Substitutions in a minibinder against a Halomarina HalOD1 domain

The target was the HalOD1 output domain-containing protein from Halomarina.

Target sequence: MSSHEVSYGESTPVYAVVVEAVAAEKGVDPLSLKPPLYDVLDPEALDALYDATSETSSHVQVVFSYADCTVTVNANGTVDVGS

Starting binder: NPPIKITILKYNEKGGPLIEIYADADSDKVAEAILEYAIDQAMHMKEGDELEIEVDIDGLKEKVKVKIDKKEKKRQRSLLLKYFRLLLKLRKLN

The two are predicted to dock like this:
Amino acid sequence: MSSHEVSYGESTPVYAVVVEAVAAEKGVDPLSLKPPLYDVLDPEALDALYDATSETSSHVQVVFSYADCTVTVNANGTVDVGS
Amino acid sequence: NPPIKITILKYNEKGGPLIEIYADADSDKVAEAILEYAIDQAMHMKEGDELEIEVDIDGLKEKVKVKIDKKEKKRQRSLLLKYFRLLLKLRKLN
């Protein structure tokens, strides 16, 4: 059983969680993941959105295709990846 | 204050969705942040891509579709932001 650390909205930007989750799904090193995330969306804008909704009663969900995966960024900043 | 429901869909010119955003905003501040994000995502749109934004304020639904023209991006951004800020302001007069 592996230890699982969940990071959302604290010191880890949401776009980094996206890259890590997609790399894990594909079984590759995040540093080698292609294409770069910014080809699909603005990662800084994504972070700003989740920063703005944190500590509120607001809910936001973002769904997009990236690196042949379907990525869902949940309201709490966790990321689900499907192929 | 009832939440403001926002749905944002970005499509390529063949009609397939590229990005979907679903949100319940609990304040005008959050609603503006979501709308600014959606409009800034239009900066990544190719000529011919479409952005669809729907806002539901207590059953009053407003939908806007924009086809991106590279020469008009700044003007389109400004007009969209002004439009939605007015909608949020009108909500308070209700």

Every structure and outcome here was computed, so statements about binding are predictions and not measurements.

The first candidate carried I21V and I34N. The binder's strand residue Ile21 rested on target Val62, and its helix residue Ile34 on target Leu49. The candidate ranked worse than the starting design, which remained the incumbent. Val21 kept its contact, but Asn34 only grazed target Leu49 and Val60, and a polar amide probably suited that hydrophobic patch poorly.

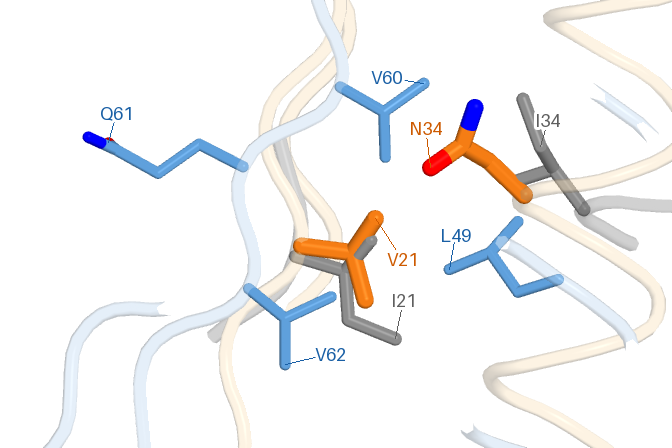
I21V and I34N near target Leu49, Val60 and Val62, with old side chains gray, new ones orange and target residues blue. The close-ups each come from a single predicted structure, whose polar contacts are dashed; the text goes by what most predictions agree on, which may be fewer bonds.

Next came E20F and Q41W. Binder Glu20 paired backbone to backbone with target Val63, while Gln41, on the helix, hydrogen-bonded to the backbone of target Asp42. The predicted effect was negative. Phe20 kept the pairing and added packing, and Trp41 spread over target Leu41, Ala45, Leu46 and Val62. The extra nonpolar contact may not have repaid the lost hydrogen bond.

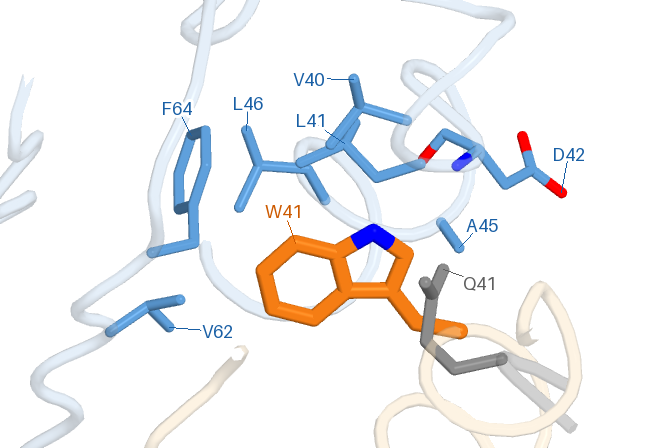
Q41W beside target Leu41, Asp42, Ala45, Leu46 and Val62.

A25V and H44Q changed a binder loop alanine that brushed target Ser58 and a helix histidine lying against target Leu41 and Asp42. The calculation disfavored the pair. Val25 settled against Ser58, but Gln44 found no lasting partner, so losing the ring's contacts was a plausible cost.

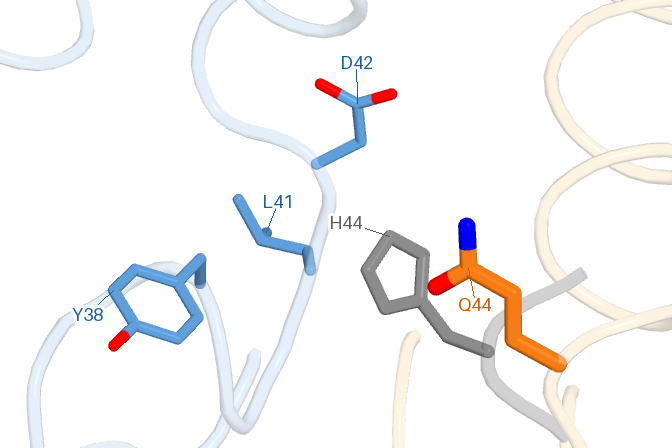
H44Q with target Tyr38, Leu41 and Asp42.

Y22L was combined with A25L. Binder Tyr22 shared backbone hydrogen bonding with target Gln61, and Ala25 lightly touched target Ser58. This candidate ranked far worse. It could not be placed reliably on the target, so its contacts offered no explanation.

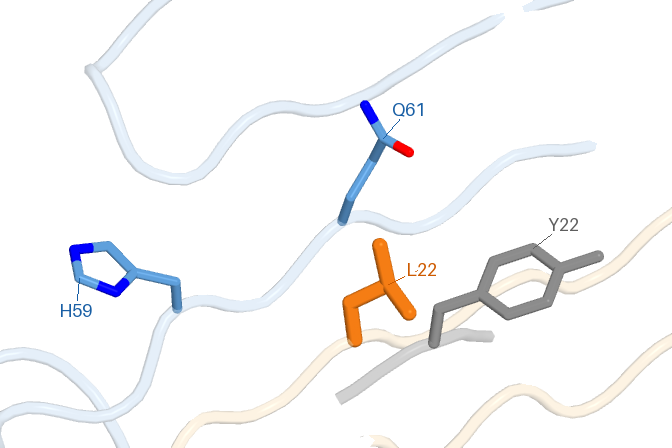
Y22L near target His59 and Gln61.

I19D and D24S both lay in the binder's pairing strand. Ile19 skirted target Val40, Leu41 and Val62 through Phe64, and Asp24 paired with the backbone of target His59. The change was predicted to destabilize the complex greatly. The strand slipped by two residues, with Ser24 now opposite target Gln61 and Tyr22 opposite Val63. Asp19 ended up near target Asp39 and Val40, and its charge may have been unwelcome in the original hydrophobic site.

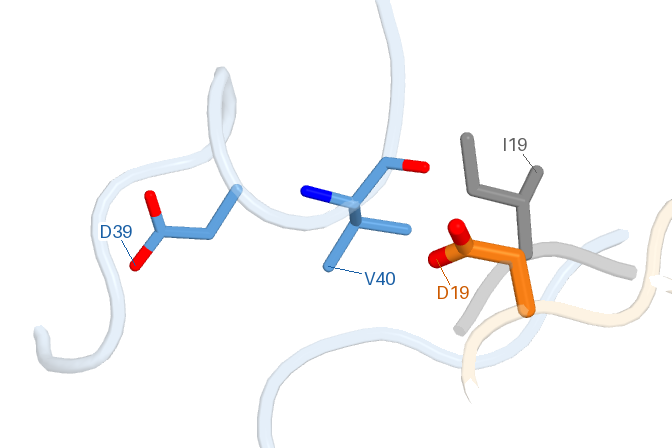
I19D near target Asp39 and Val40, with the old binder laid onto the new pose.

On the binder's helix, A33E and I34V replaced an alanine grazing target Ala52 and the isoleucine on target Leu49. The ranking hardly moved, and the incumbent stayed. Glu33 leaned on Ala52, while Val34 only skimmed target Leu49 and Val60. The gain and loss may have cancelled, or neither mattered much.

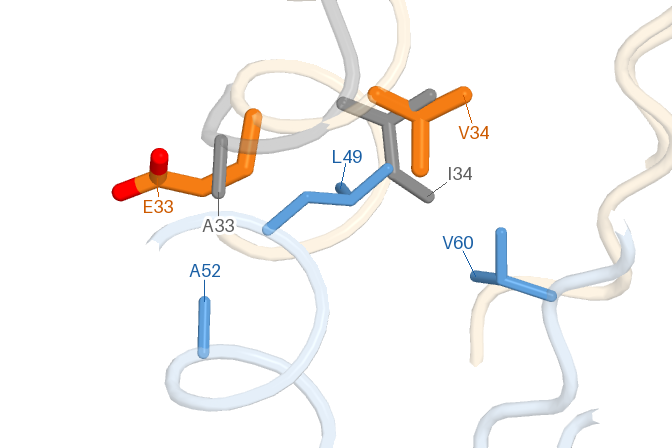
I34V and A33E beside target Leu49, Ala52 and Val60.

Y22F and Q41R altered the binder residues bonded to the backbones of target Gln61 and Asp42, respectively. Together they were expected to reduce affinity. Phe22 preserved the pairing, but Arg41 lost the hydrogen bond and merely brushed target Leu41. As with tryptophan, the missing glutamine bond was a reasonable suspect.

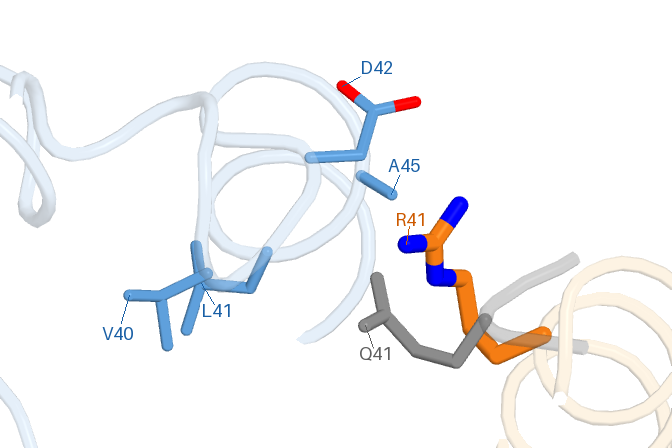
Q41R near target Val40, Leu41, Asp42 and Ala45.

Another candidate joined Y22M to D26L. Binder Tyr22 paired with target Gln61, and the loop residue Asp26 nestled against target Ser57 and Ser58, hydrogen-bonding to both. The calculation was essentially indifferent, and neither was kept. Met22 maintained the pairing, while Leu26 lay on Ser57 and kept its backbone bond to Ser58. The aspartate's side-chain bonds therefore appeared dispensable in this setting.

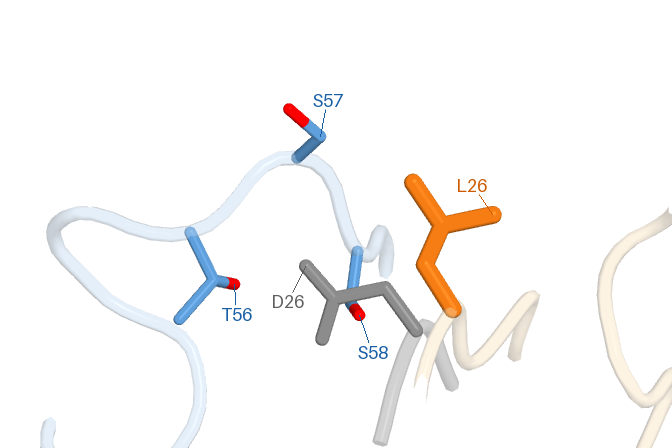
D26L with target Thr56, Ser57 and Ser58.

A33L and H44N followed, with binder Ala33 just reaching target Ala52 and His44 resting on target Leu41 and Asp42. Predicted affinity was about unchanged, so the incumbent held. Leu33 remained peripheral and Asn44 made no steady contact, although binder Glu20 gained packing against target Val63. This weakened the case that losing His44 alone had hurt the earlier candidate.

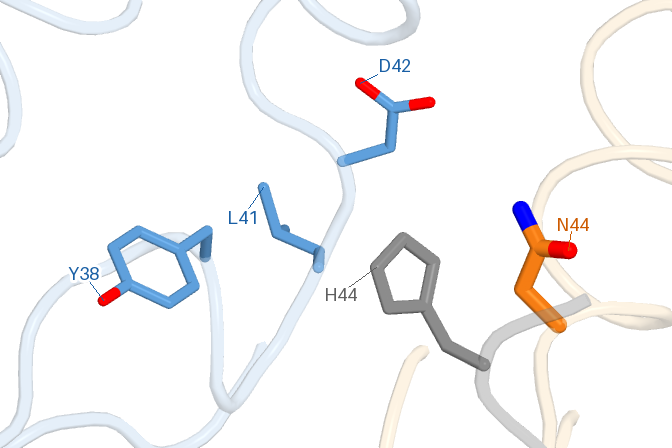
H44N near target Tyr38, Leu41 and Asp42.

I19Q and A23R returned to the binder's strand, where Ile19 bordered the hydrophobic surface around target Phe64 and Ala23 sat on target Val60. The predicted effect was strongly negative. The binder adopted a different pose, in which neither new residue held on to the target. Long polar side chains were probably incompatible with this nonpolar face of the strand.

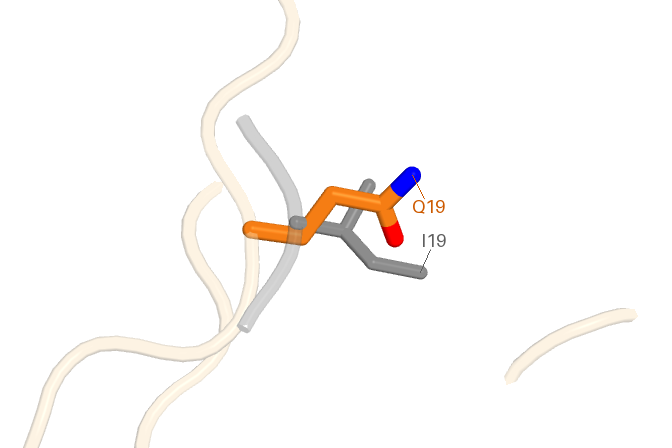
I19Q, with the old binder laid onto the new pose and no target residue close enough to be drawn.

L18V and I21V shortened two side chains on the same strand. Binder Leu18 lightly touched target Val63, Phe64 and Ser65, and Ile21 lay on target Val62. The calculation favored this candidate, and it became the incumbent. Both valines kept the same partners, while binder Asp40 moved against target Ala45 and near the like-charged Asp42. The contacts did not clearly explain the gain, though valine's preference for strands may have helped at position 18. The result also pointed to Asn34 as the likelier liability in the first candidate.

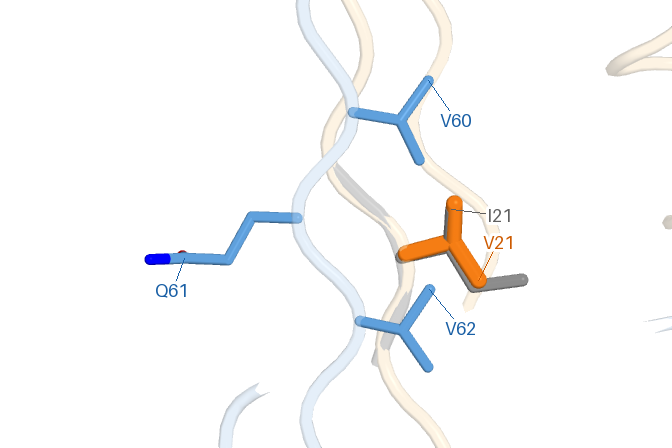
I21V beside target Val60, Gln61 and Val62.

On this new background came Y22T and A33Y. Binder Tyr22 paired with target Gln61, and Ala33 skimmed target Leu49 and Ala52. The candidate ranked worse. Thr22 kept the pairing and Tyr33 reached Ala52, but binder Ile34 lost target Val60 and Asp40 left target Ala45. The helix may have sat less well, although other contacts were gained.

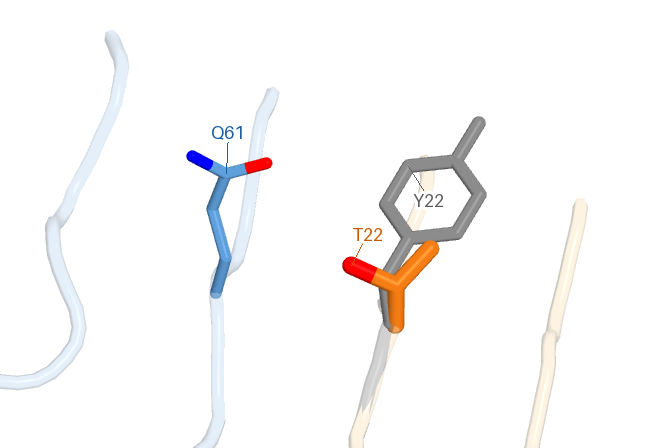
Y22T opposite target Gln61.

E20N was paired with V21I, which restored the original isoleucine. Binder Glu20 bonded to the backbone of target Val63, and Val21 rested on target Val62. A large reduction in affinity was predicted. Both contacts survived, and the loss of binder Asp40's packing seemed too small to explain the drop. Asparagine's poor strand propensity may have added to the cost of undoing Val21.

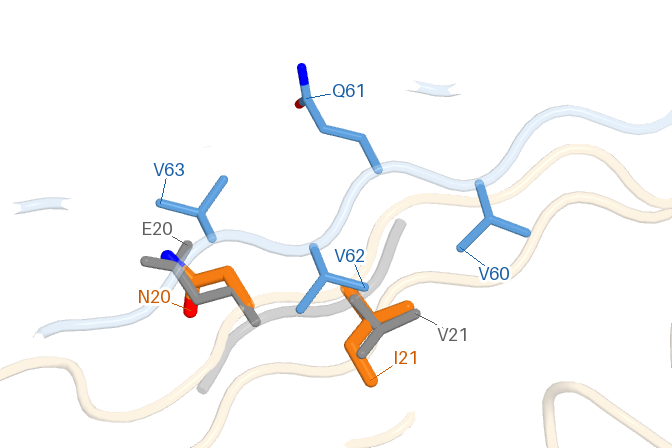
E20N and V21I along target Val60 through Val63.

A23Y and V30Y introduced two aromatic rings. Binder Ala23 sat on target Val60, while Val30, on the helix, loosely approached target Ala52, Thr53, Thr56 and Ser58. The calculation strongly disfavored them. Tyr23 still met Val60, and Tyr30 pressed against Thr53, Thr56 and Ser58, but binder Asp26 lost its hold on target Ser57 and its backbone bond to Ser58. The added bulk probably pushed the loops apart.

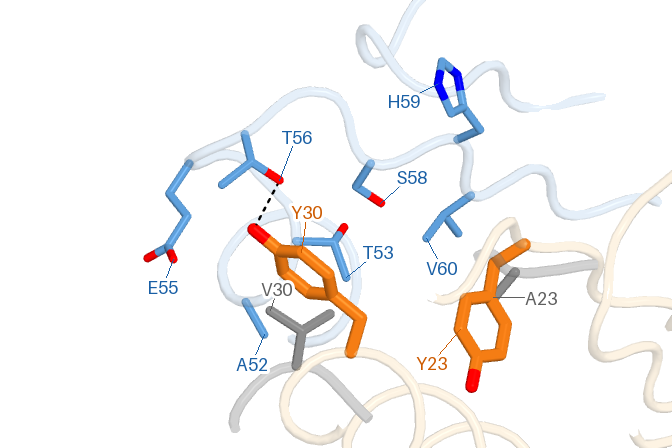
V30Y and A23Y near target Thr53, Thr56, Ser58 and Val60.

Then came Y37F and M45Y. Binder Tyr37 lay across target Ala45 and Leu49, whereas Met45, in a loop, had no regular target contact. The pair was expected to enhance affinity and was carried forward as the incumbent. Phe37 reached target Leu46 and Val62 as well, and Tyr45 brushed target Val40. Binder Ile19 gained packing on target Phe64, and Asp40 no longer crowded the like charge of target Asp42. Removing the hydroxyl plausibly let the ring settle between the target's helix and strand, though neither substitution was tried alone.

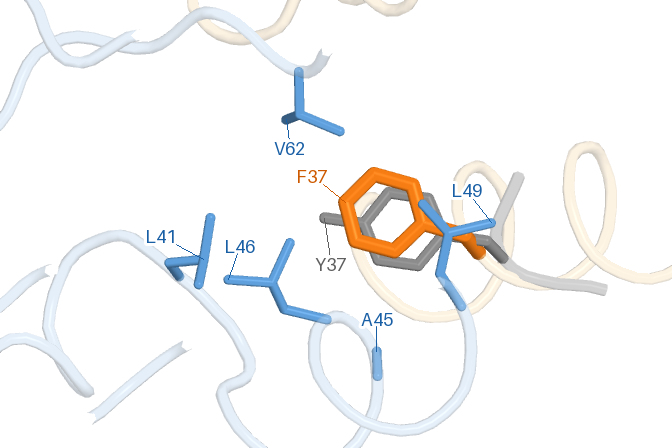
Y37F among target Leu41, Ala45, Leu46, Leu49 and Val62.

D26A and V30F changed the binder aspartate bonded to target Ser57 and Ser58 and the valine resting on Ser58. They were predicted to destabilize the complex severely. Phe30 contacted target Leu49, Thr53, Ser58 and Val60, but Ala26 only grazed Ser58, and binder Ala23 lost Val60. As before, a ring at position 30 may have acted as a wedge, here compounded by the shortened residue 26.

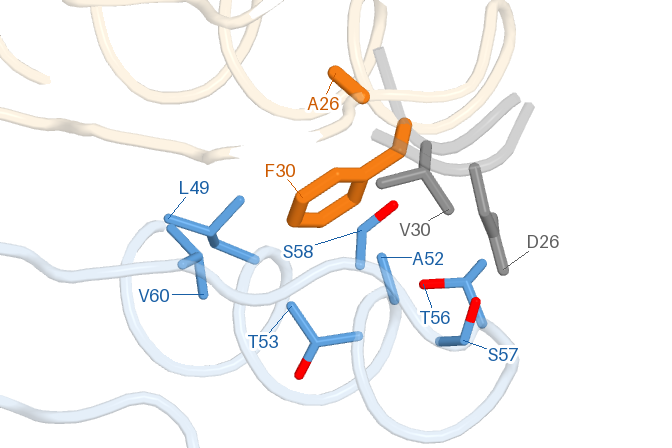
V30F and D26A near target Leu49, Thr53, Ser57, Ser58 and Val60.

D26T and A33L revisited binder Asp26, on the target's two loop serines, and Ala33, at the fringe of target Leu49 and Ala52. The predicted effect was negative. Thr26 kept its bonding to Ser58 but not to Ser57, and Leu33 stayed peripheral. Binder Asn1 also lost its bond to Ser57, and Asp24 its side-chain contacts with target His59. Since leucine had been tolerated at 26, this wider loosening seemed a likelier cause than one missing aspartate bond.

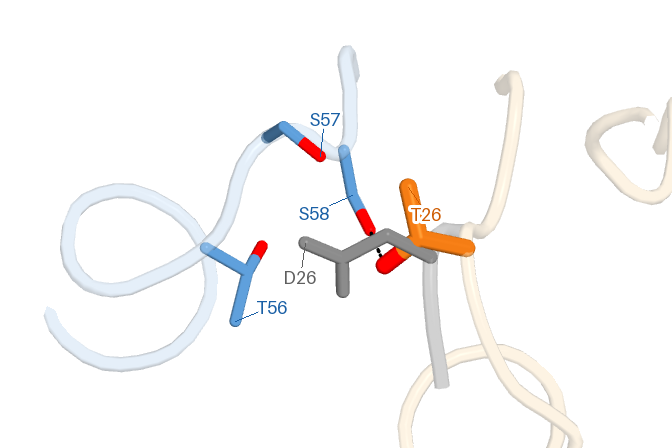
D26T beside target Thr56, Ser57 and Ser58.

A25L and A33G replaced two lightly engaged binder alanines, one near target Ser58 and the other near target Leu49 and Ala52. The candidate ranked worse. Leu25 made no steady contact, Gly33 only skimmed Leu49, and binder Asp24 lost its backbone pairing with target His59. Leucine may have disturbed the end of the strand, and glycine may have weakened the helix.

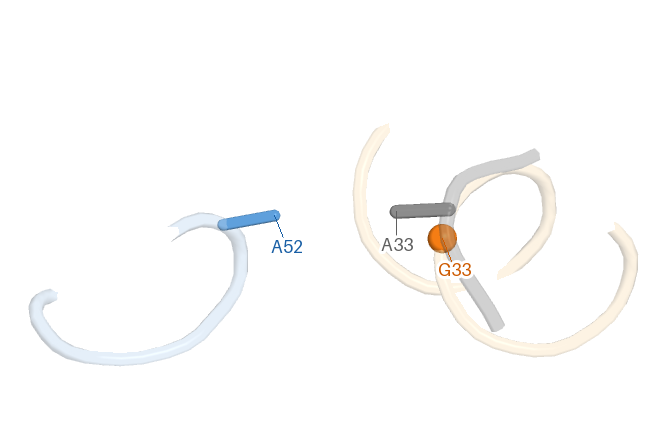
A33G near target Ala52.

The best design overall carried L18V, I21V, Y37F and M45Y. It ranked far better than the start, and its interface was predicted with confidence.

Final binder: NPPIKITILKYNEKGGPVIEVYADADSDKVAEAILEFAIDQAMHYKEGDELEIEVDIDGLKEKVKVKIDKKEKKRQRSLLLKYFRLLLKLRKLN

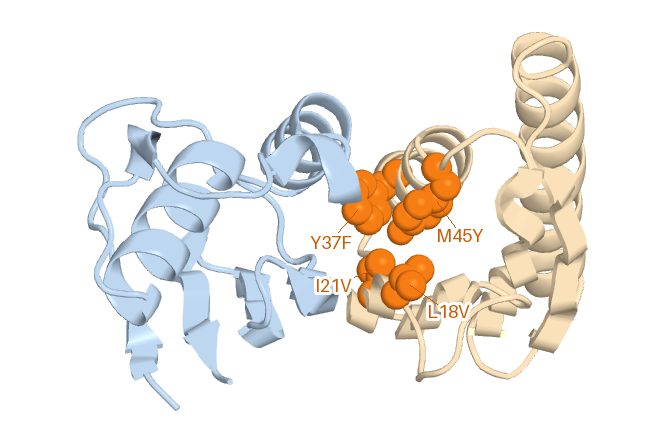
The final complex, with the target pale blue, the binder pale orange and the side chains that differ from the start as orange spheres.

What the predictions favored against this target was a paired strand with a helix lying alongside. Binder Glu20, Tyr22 and Asp24 bonded to the backbones of target Val63, Gln61 and His59. The strand did best with valines at 18 and 21, a hydrophobic Ile19 against target Phe64 and a small Ala23 against target Val60. On the binder's helix, the favored residues were nonpolar: a compact Val30 by target Ser58, Ile34 over target Leu49 and Val60, and Phe37 among target Ala45, Leu46, Leu49 and Val62.

At the edges, the predictions favored Gln41 bonding to the target backbone at Val40 and Asp42, and the accompanying Tyr45 near Val40. Binder His44 and Asp26 also made hydrogen bonds, though each was replaced once at no apparent net cost. The calculations argued against polar residues at binder positions 19 and 34, asparagine at 20, bulk at 23, 25 and 30, and giving up Gln41. Because substitutions always came in pairs, these preferences remained inferences, and more contact alone did not reliably improve predicted affinity.